# Mutating a nanobody against a MoaD/ThiS family protein

The surface that the nanobody covered on its target, a MoaD/ThiS family protein from Sedimentibacter, was made of strands, their neighboring loops, a little helix and the C-terminal tail. It offered both nonpolar side chains and exposed backbone groups. All structures and outcomes here came from a model that predicts structure, and none was tested experimentally.

Target sequence: MITIKLNLTLIYIVGKKVIELDVKCPVSLHELISKVGLTQSEIGMIIKNGRWAPMDCIVEENDVIQLFPHLEGG

Starting nanobody: EVQLVESGGGLVQPGGSLRLSCAASGRLSSNYYMGWFRQAPGKGRELVASISIGSGFTYYPDSVEGRFTISRDNAKRMVYLQMNSLRAEDTAVYYCAAIRYGYDGSYTEYWGQGTQVTVSS

Residues are numbered sequentially along each chain, without an antibody numbering scheme. At the start, the binder's framework lay against target Ile47 and Gly50 to Trp52, while CDR1 touched Gly44, Met45 and Pro69. CDR2 covered target Leu8, Phe68 and Leu71, and CDR3 stretched from Gln40 and Ser41 across Met45 to Pro54. Each round was compared with its parent, the best design up to that point.

## Round 1: Ile99Ala

Ile99Ala, in CDR3, was computed to be strongly favorable, and the mutant became the parent. Isoleucine had packed against target Met45 and Trp52, whereas alanine touched only Trp52. Binder Tyr33 now reached Trp52 too, and Ser55 gained a hydrogen bond to the backbone of target Leu71, although Tyr101 lost contact with target Pro54. The branched side chain may have crowded this spot, so that trimming it let its neighbors settle.

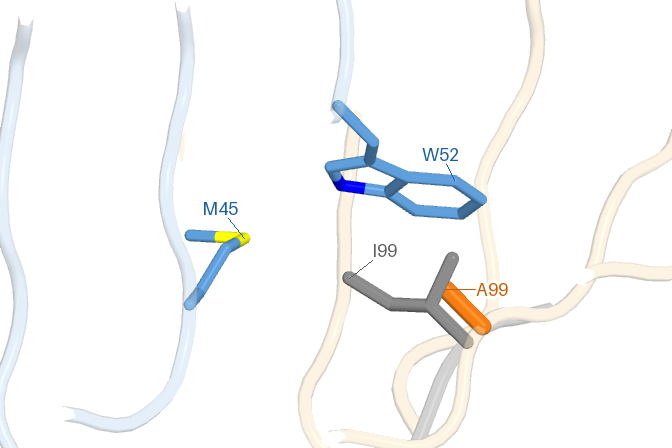
Ile99Ala beside target Met45 and Trp52, with the old side chain in gray, the new one in orange and target residues in blue. Each close-up shows one of several predicted models, with close polar atoms joined by dashes; the text follows the consensus of the predictions, so the two can differ.

## Round 2: Tyr103Phe

The CDR3 mutation Tyr103Phe was computed to be unfavorable. Both rings packed against target Ser41, His70 and Glu72, but phenylalanine lacked the hydroxyl that had hydrogen-bonded to Glu72. Binder Leu47 also lost contact with target Trp52. A polar tip probably suited these polar surroundings.

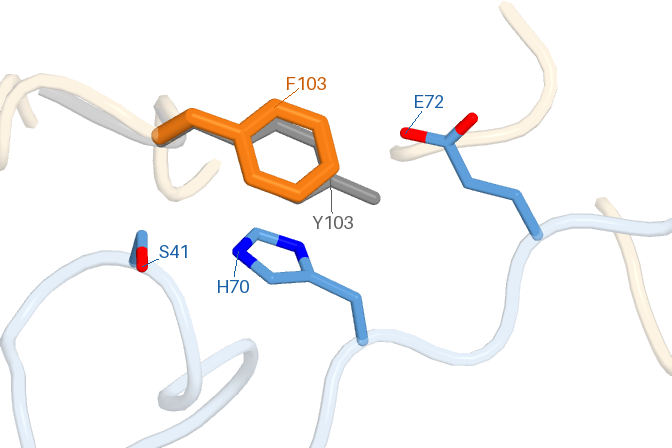
Tyr103Phe with target Ser41, His70 and Glu72.

## Round 3: Ser30Arg and Gly105Phe

Together, Ser30Arg in CDR1 and Gly105Phe in CDR3 were computed to be unfavorable. Arginine exchanged serine's hydrogen bond to target Glu72 for one to the backbone of Gly73. Phenylalanine packed against target Gln40, which glycine had only grazed, but binder Asp104 lost its backbone hydrogen bond to that residue. The ring may have displaced the loop, though neither mutation was tested alone.

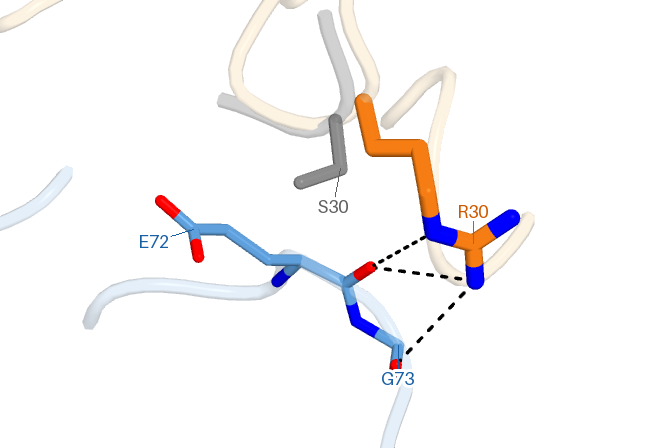
Ser30Arg with target Glu72 and Gly73.

## Round 4: Tyr59Thr and Tyr103Ile

Combining Tyr59Thr in CDR2 with Tyr103Ile was also computed to be unfavorable. Threonine kept the contact with target Phe68 but lost the packing against Ile47 and the hydrogen bond to Gln66. Isoleucine stayed against target Ser41 and His70 but no longer reached Glu72. Both replacements were shorter than tyrosine, and either loss of reach could have mattered.

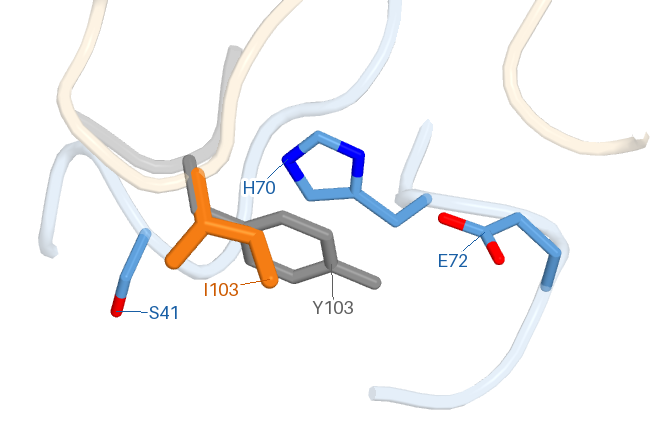
Tyr103Ile with target Ser41, His70 and Glu72.

## Round 5: Ser30Pro

Ser30Pro was computed to be roughly neutral, so the parent stayed. Proline rested against target Glu72, where serine had made a hydrogen bond. That bond therefore seemed dispensable, perhaps because water could readily satisfy the glutamate instead.

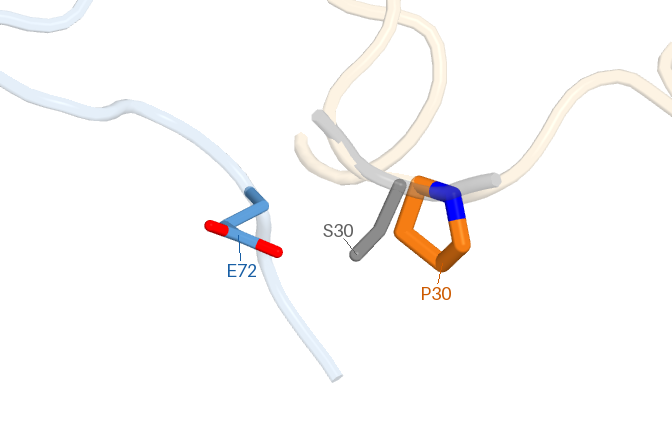
Ser30Pro next to target Glu72.

## Round 6: Ser52Ile

In CDR2, Ser52Ile was computed to be unfavorable. Isoleucine still packed against target Leu71 but could not reproduce serine's hydrogen bond to its backbone. Binder Phe57 also lost contact with target Phe68, as did binder Leu47 with target Trp52. These wider losses suggested that the branched side chain fitted awkwardly and shifted its neighbors.

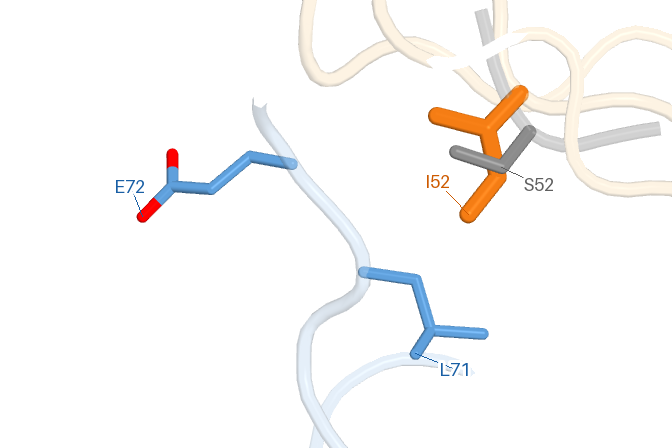
Ser52Ile with target Leu71 and Glu72.

## Round 7: Gly105Pro

Gly105Pro was computed to be highly unfavorable. Glycine had only brushed target Gln40 and Met55, and proline made no consistent contact. Elsewhere, binder Asn31 left target Glu72, and binder Ser52 lost its packing and hydrogen bond with Leu71. New contacts formed, from binder Ser50 to target Met45 and from binder Tyr101 to target His70. Proline restricts the backbone, so it plausibly reshaped CDR3 and altered how the whole nanobody sat.

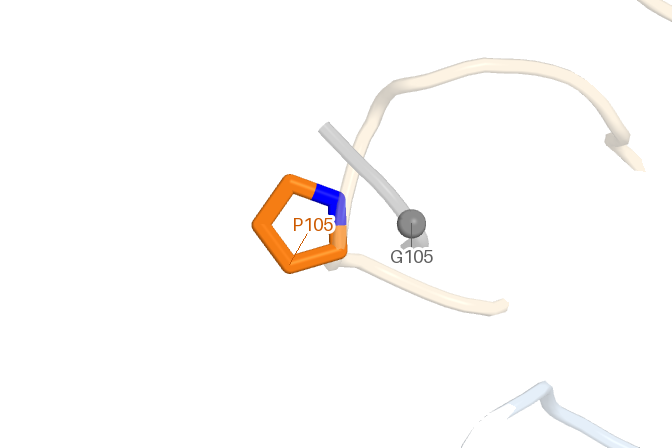
Gly105Pro, with the old binder laid onto the new pose and no target residue near enough to be drawn.

## Round 8: Tyr33Gln and Tyr107Asp

The pairing of Tyr33Gln in CDR1 and Tyr107Asp in CDR3 was computed to be strongly unfavorable. Tyr33 had packed against target Met45, Trp52 and Leu71, and Tyr107 against Ala53 and Pro54. The mutant could not be placed reliably on the target. Polar side chains probably made poor partners for these nonpolar patches, but their separate effects were unknown.

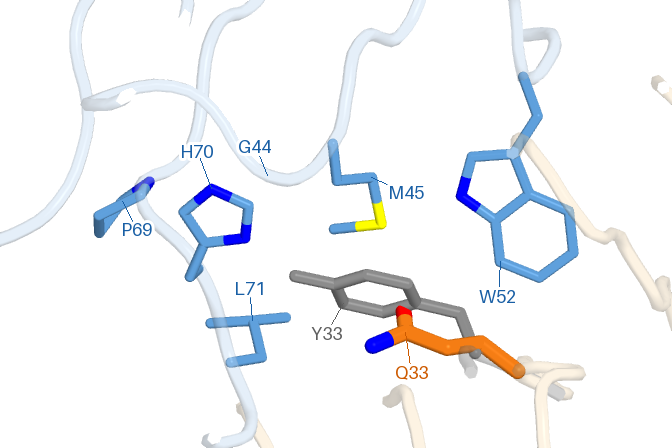
Tyr33Gln with target Gly44, Met45, Trp52, Pro69, His70 and Leu71.

## Round 9: Tyr107Ser

On its own, Tyr107Ser was computed to be very unfavorable. The ring that had covered target Ala53 and Pro54 was gone, and the binding arrangement became uncertain. Serine was probably too small and polar to cover this patch, which suggested that position 107 had also contributed to the previous round's result.

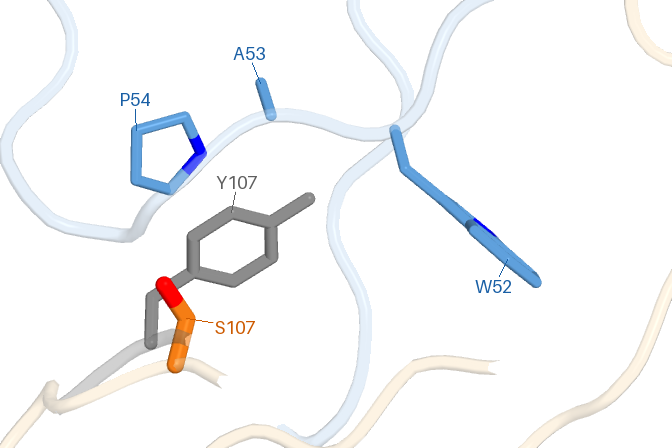
Tyr107Ser with target Trp52, Ala53 and Pro54.

## Round 10: Ala99Lys and Tyr107Ser

Ala99Lys together with Tyr107Ser was likewise computed to be strongly unfavorable, again without a dependable model of the complex. A long, charged side chain had replaced the alanine against target Trp52. It might have crowded the site, but Tyr107Ser alone had already had this effect, so the round showed only that lysine did not rescue it.

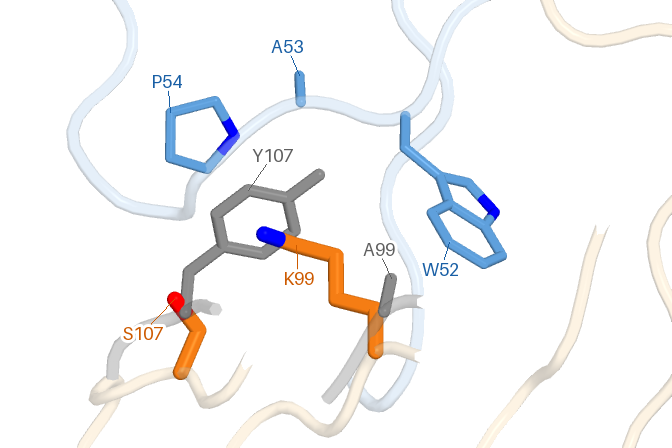
Ala99Lys and Tyr107Ser with target Trp52, Ala53 and Pro54.

## Round 11: Tyr101Gly

Tyr101Gly, in CDR3, was computed to be highly unfavorable. Tyrosine had packed against target Gly44, Met45, Ile46 and Ala53 and hydrogen-bonded to the backbone of Ile46 and Ala53. With glycine, no convincing docked arrangement emerged. The side chain appeared to be an anchor, although its removal could not distinguish the ring's role from the hydroxyl's.

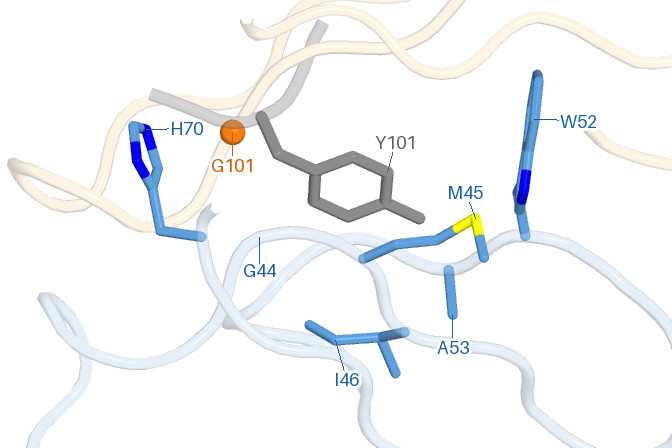
Tyr101Gly with target Gly44, Met45, Ile46, Trp52, Ala53 and His70.

## Round 12: Gly102Ser

Next door in CDR3, Gly102Ser was computed to be unfavorable. Both residues only skimmed target His70, so the contacts offered no explanation. The loop may have needed a backbone shape that glycine adopts more easily.

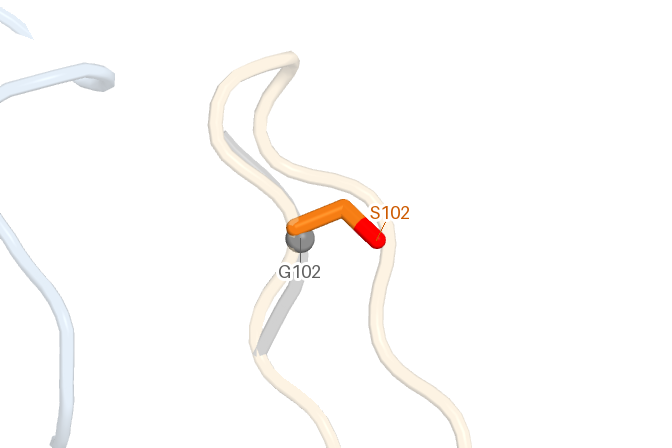
Gly102Ser, with no target residue close enough to be drawn.

## Round 13: Ser55Gly and Tyr103Phe

When Ser55Gly in CDR2 accompanied Tyr103Phe, the result was computed to be strongly unfavorable. Ser55 had hydrogen-bonded to the backbone of target Leu71 through both its side chain and its main chain, whereas glycine made no lasting contact. Phe103 kept target Ser41 and His70 but lost Glu72, as did binder Asn31. Binder Tyr33 and Leu47 both left target Trp52. Tyr103Phe alone had cost less, suggesting that Ser55 helped hold the target's tail.

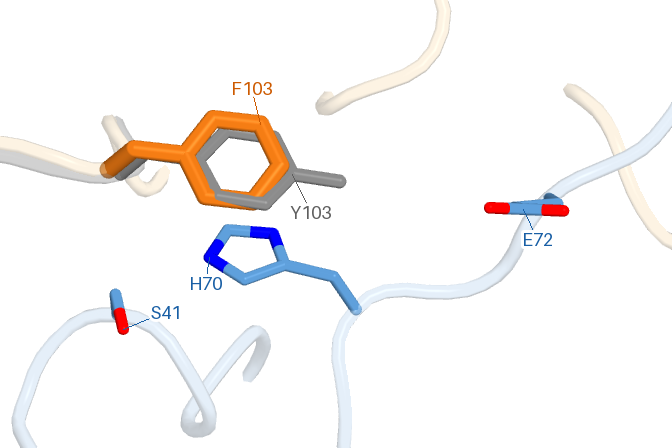
Tyr103Phe with target Ser41, His70 and Glu72.

## Round 14: Tyr101Phe

Tyr101Phe was computed to be favorable and was carried forward. Phenylalanine gave up the hydrogen bonds and the contact with target Ala53, but kept Gly44, Met45 and Ile46 and added Trp52. Binder Tyr107 also gained contact with Trp52, while binder Ser52 stopped packing against target Leu71. Set beside Tyr101Gly, this suggested that the ring was what mattered. Removing a hydroxyl thus suited this largely nonpolar site, unlike the polar one at position 103.

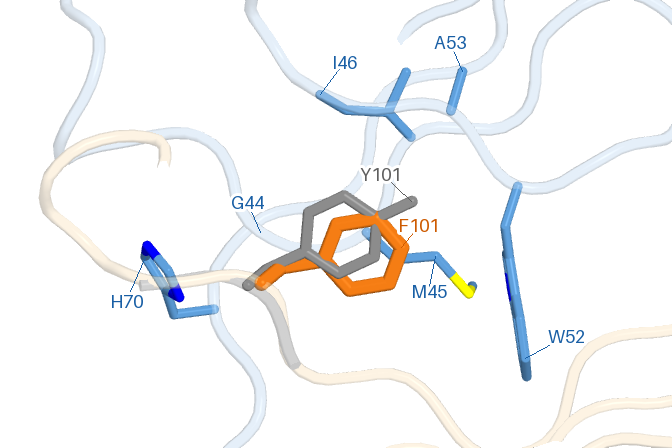
Tyr101Phe with target Gly44, Met45, Ile46, Trp52, Ala53 and His70.

## Round 15: Phe101Ala and Tyr103Trp

The double mutation Phe101Ala and Tyr103Trp was computed to be very unfavorable, leaving the binder's position unresolved. Alanine removed the ring from target Gly44, Met45, Ile46 and Trp52, while tryptophan added bulk where tyrosine had met Ser41, His70 and Glu72. The loss of the ring at 101 could have been enough, as in round 11, so tryptophan could not be judged separately.

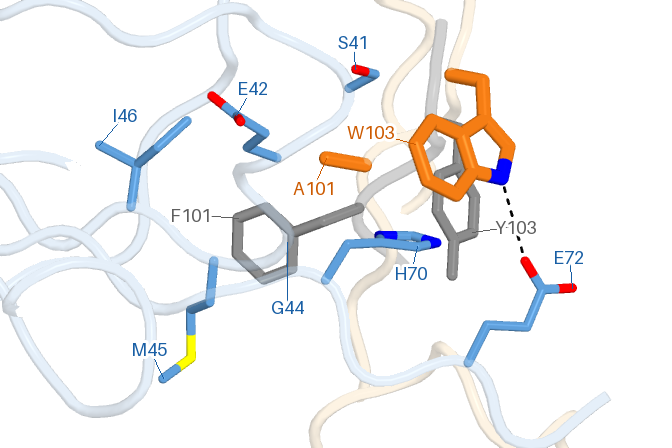
Phe101Ala and Tyr103Trp with target Ser41, Glu42, Gly44, Met45, Ile46, His70 and Glu72.

## Round 16: Ser52His and Tyr107Met

Ser52His with Tyr107Met was computed to be favorable, and both were kept. Histidine packed against target Leu71 in place of serine's hydrogen bond to that residue's backbone. Methionine preserved tyrosine's contacts with target Trp52, Ala53 and Pro54, and binder Gly105 gained a main-chain hydrogen bond with target Met55. Meanwhile, binder Asn31 and Tyr103 stopped packing against target Glu72, and binder Ser55 against Leu71.

Flexible methionine may have covered the patch while letting CDR3 move closer, and flat histidine may have fitted where branched isoleucine had not. Neither mutation could be credited separately.

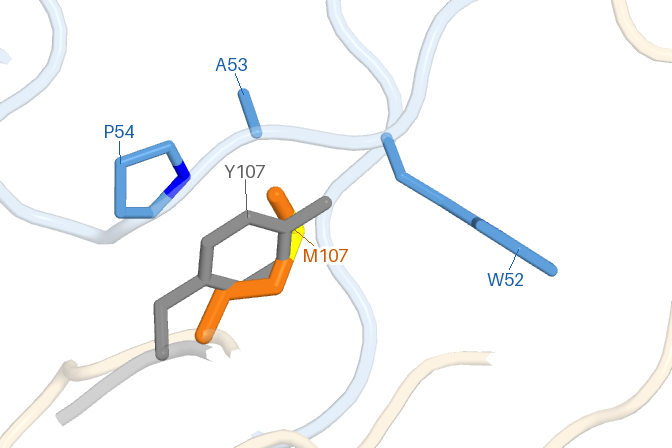
Tyr107Met with target Trp52, Ala53 and Pro54.

## The final design

The best design carried Ser52His, Ile99Ala, Tyr101Phe and Tyr107Met. Relative to the start, this combination was computed to be strongly favorable, and its interface was predicted with confidence.

Final nanobody: EVQLVESGGGLVQPGGSLRLSCAASGRLSSNYYMGWFRQAPGKGRELVASIHIGSGFTYYPDSVEGRFTISRDNAKRMVYLQMNSLRAEDTAVYYCAAARFGYDGSMTEYWGQGTQVTVSS

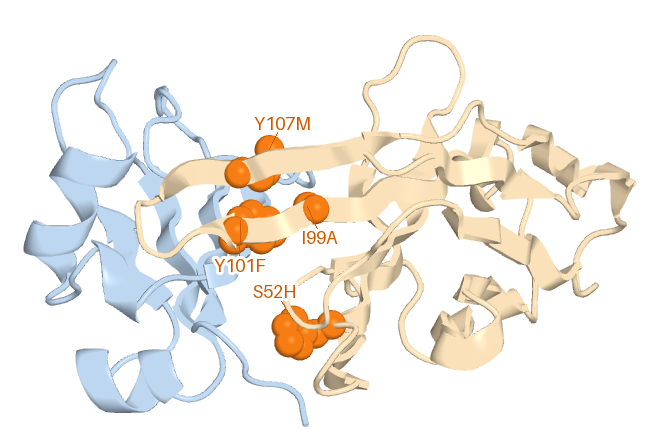
The whole final complex, with the target in pale blue, the binder in pale orange and side chains that differ from the start as orange spheres.

## What this target wanted from a binder

The predictions favored close nonpolar packing around target Trp52, which binder Tyr33, Phe37, Leu47, Ala97, Ala99, Phe101 and Met107 all touched. The clearest preferences were for a small residue at 99, an aromatic ring at 101, ideally phenylalanine, and a sizeable hydrophobic side chain at 107 over target Ala53 and Pro54.

Toward the target's C-terminus, the predictions favored keeping binder Tyr103 by Ser41 and His70, and probably Ser55 near Leu71. Binder Phe57 and Tyr59 covered target Phe68, though neither was tested alone. At binder position 52, serine or histidine was accommodated, and position 30 tolerated proline.

The changes to avoid were removing the ring at 101, putting a small polar residue at 107 and placing isoleucine at 52 or 99. The predictions also favored leaving Gly102 and Gly105 alone, probably because these glycines let CDR3 take the shape that fitted the target.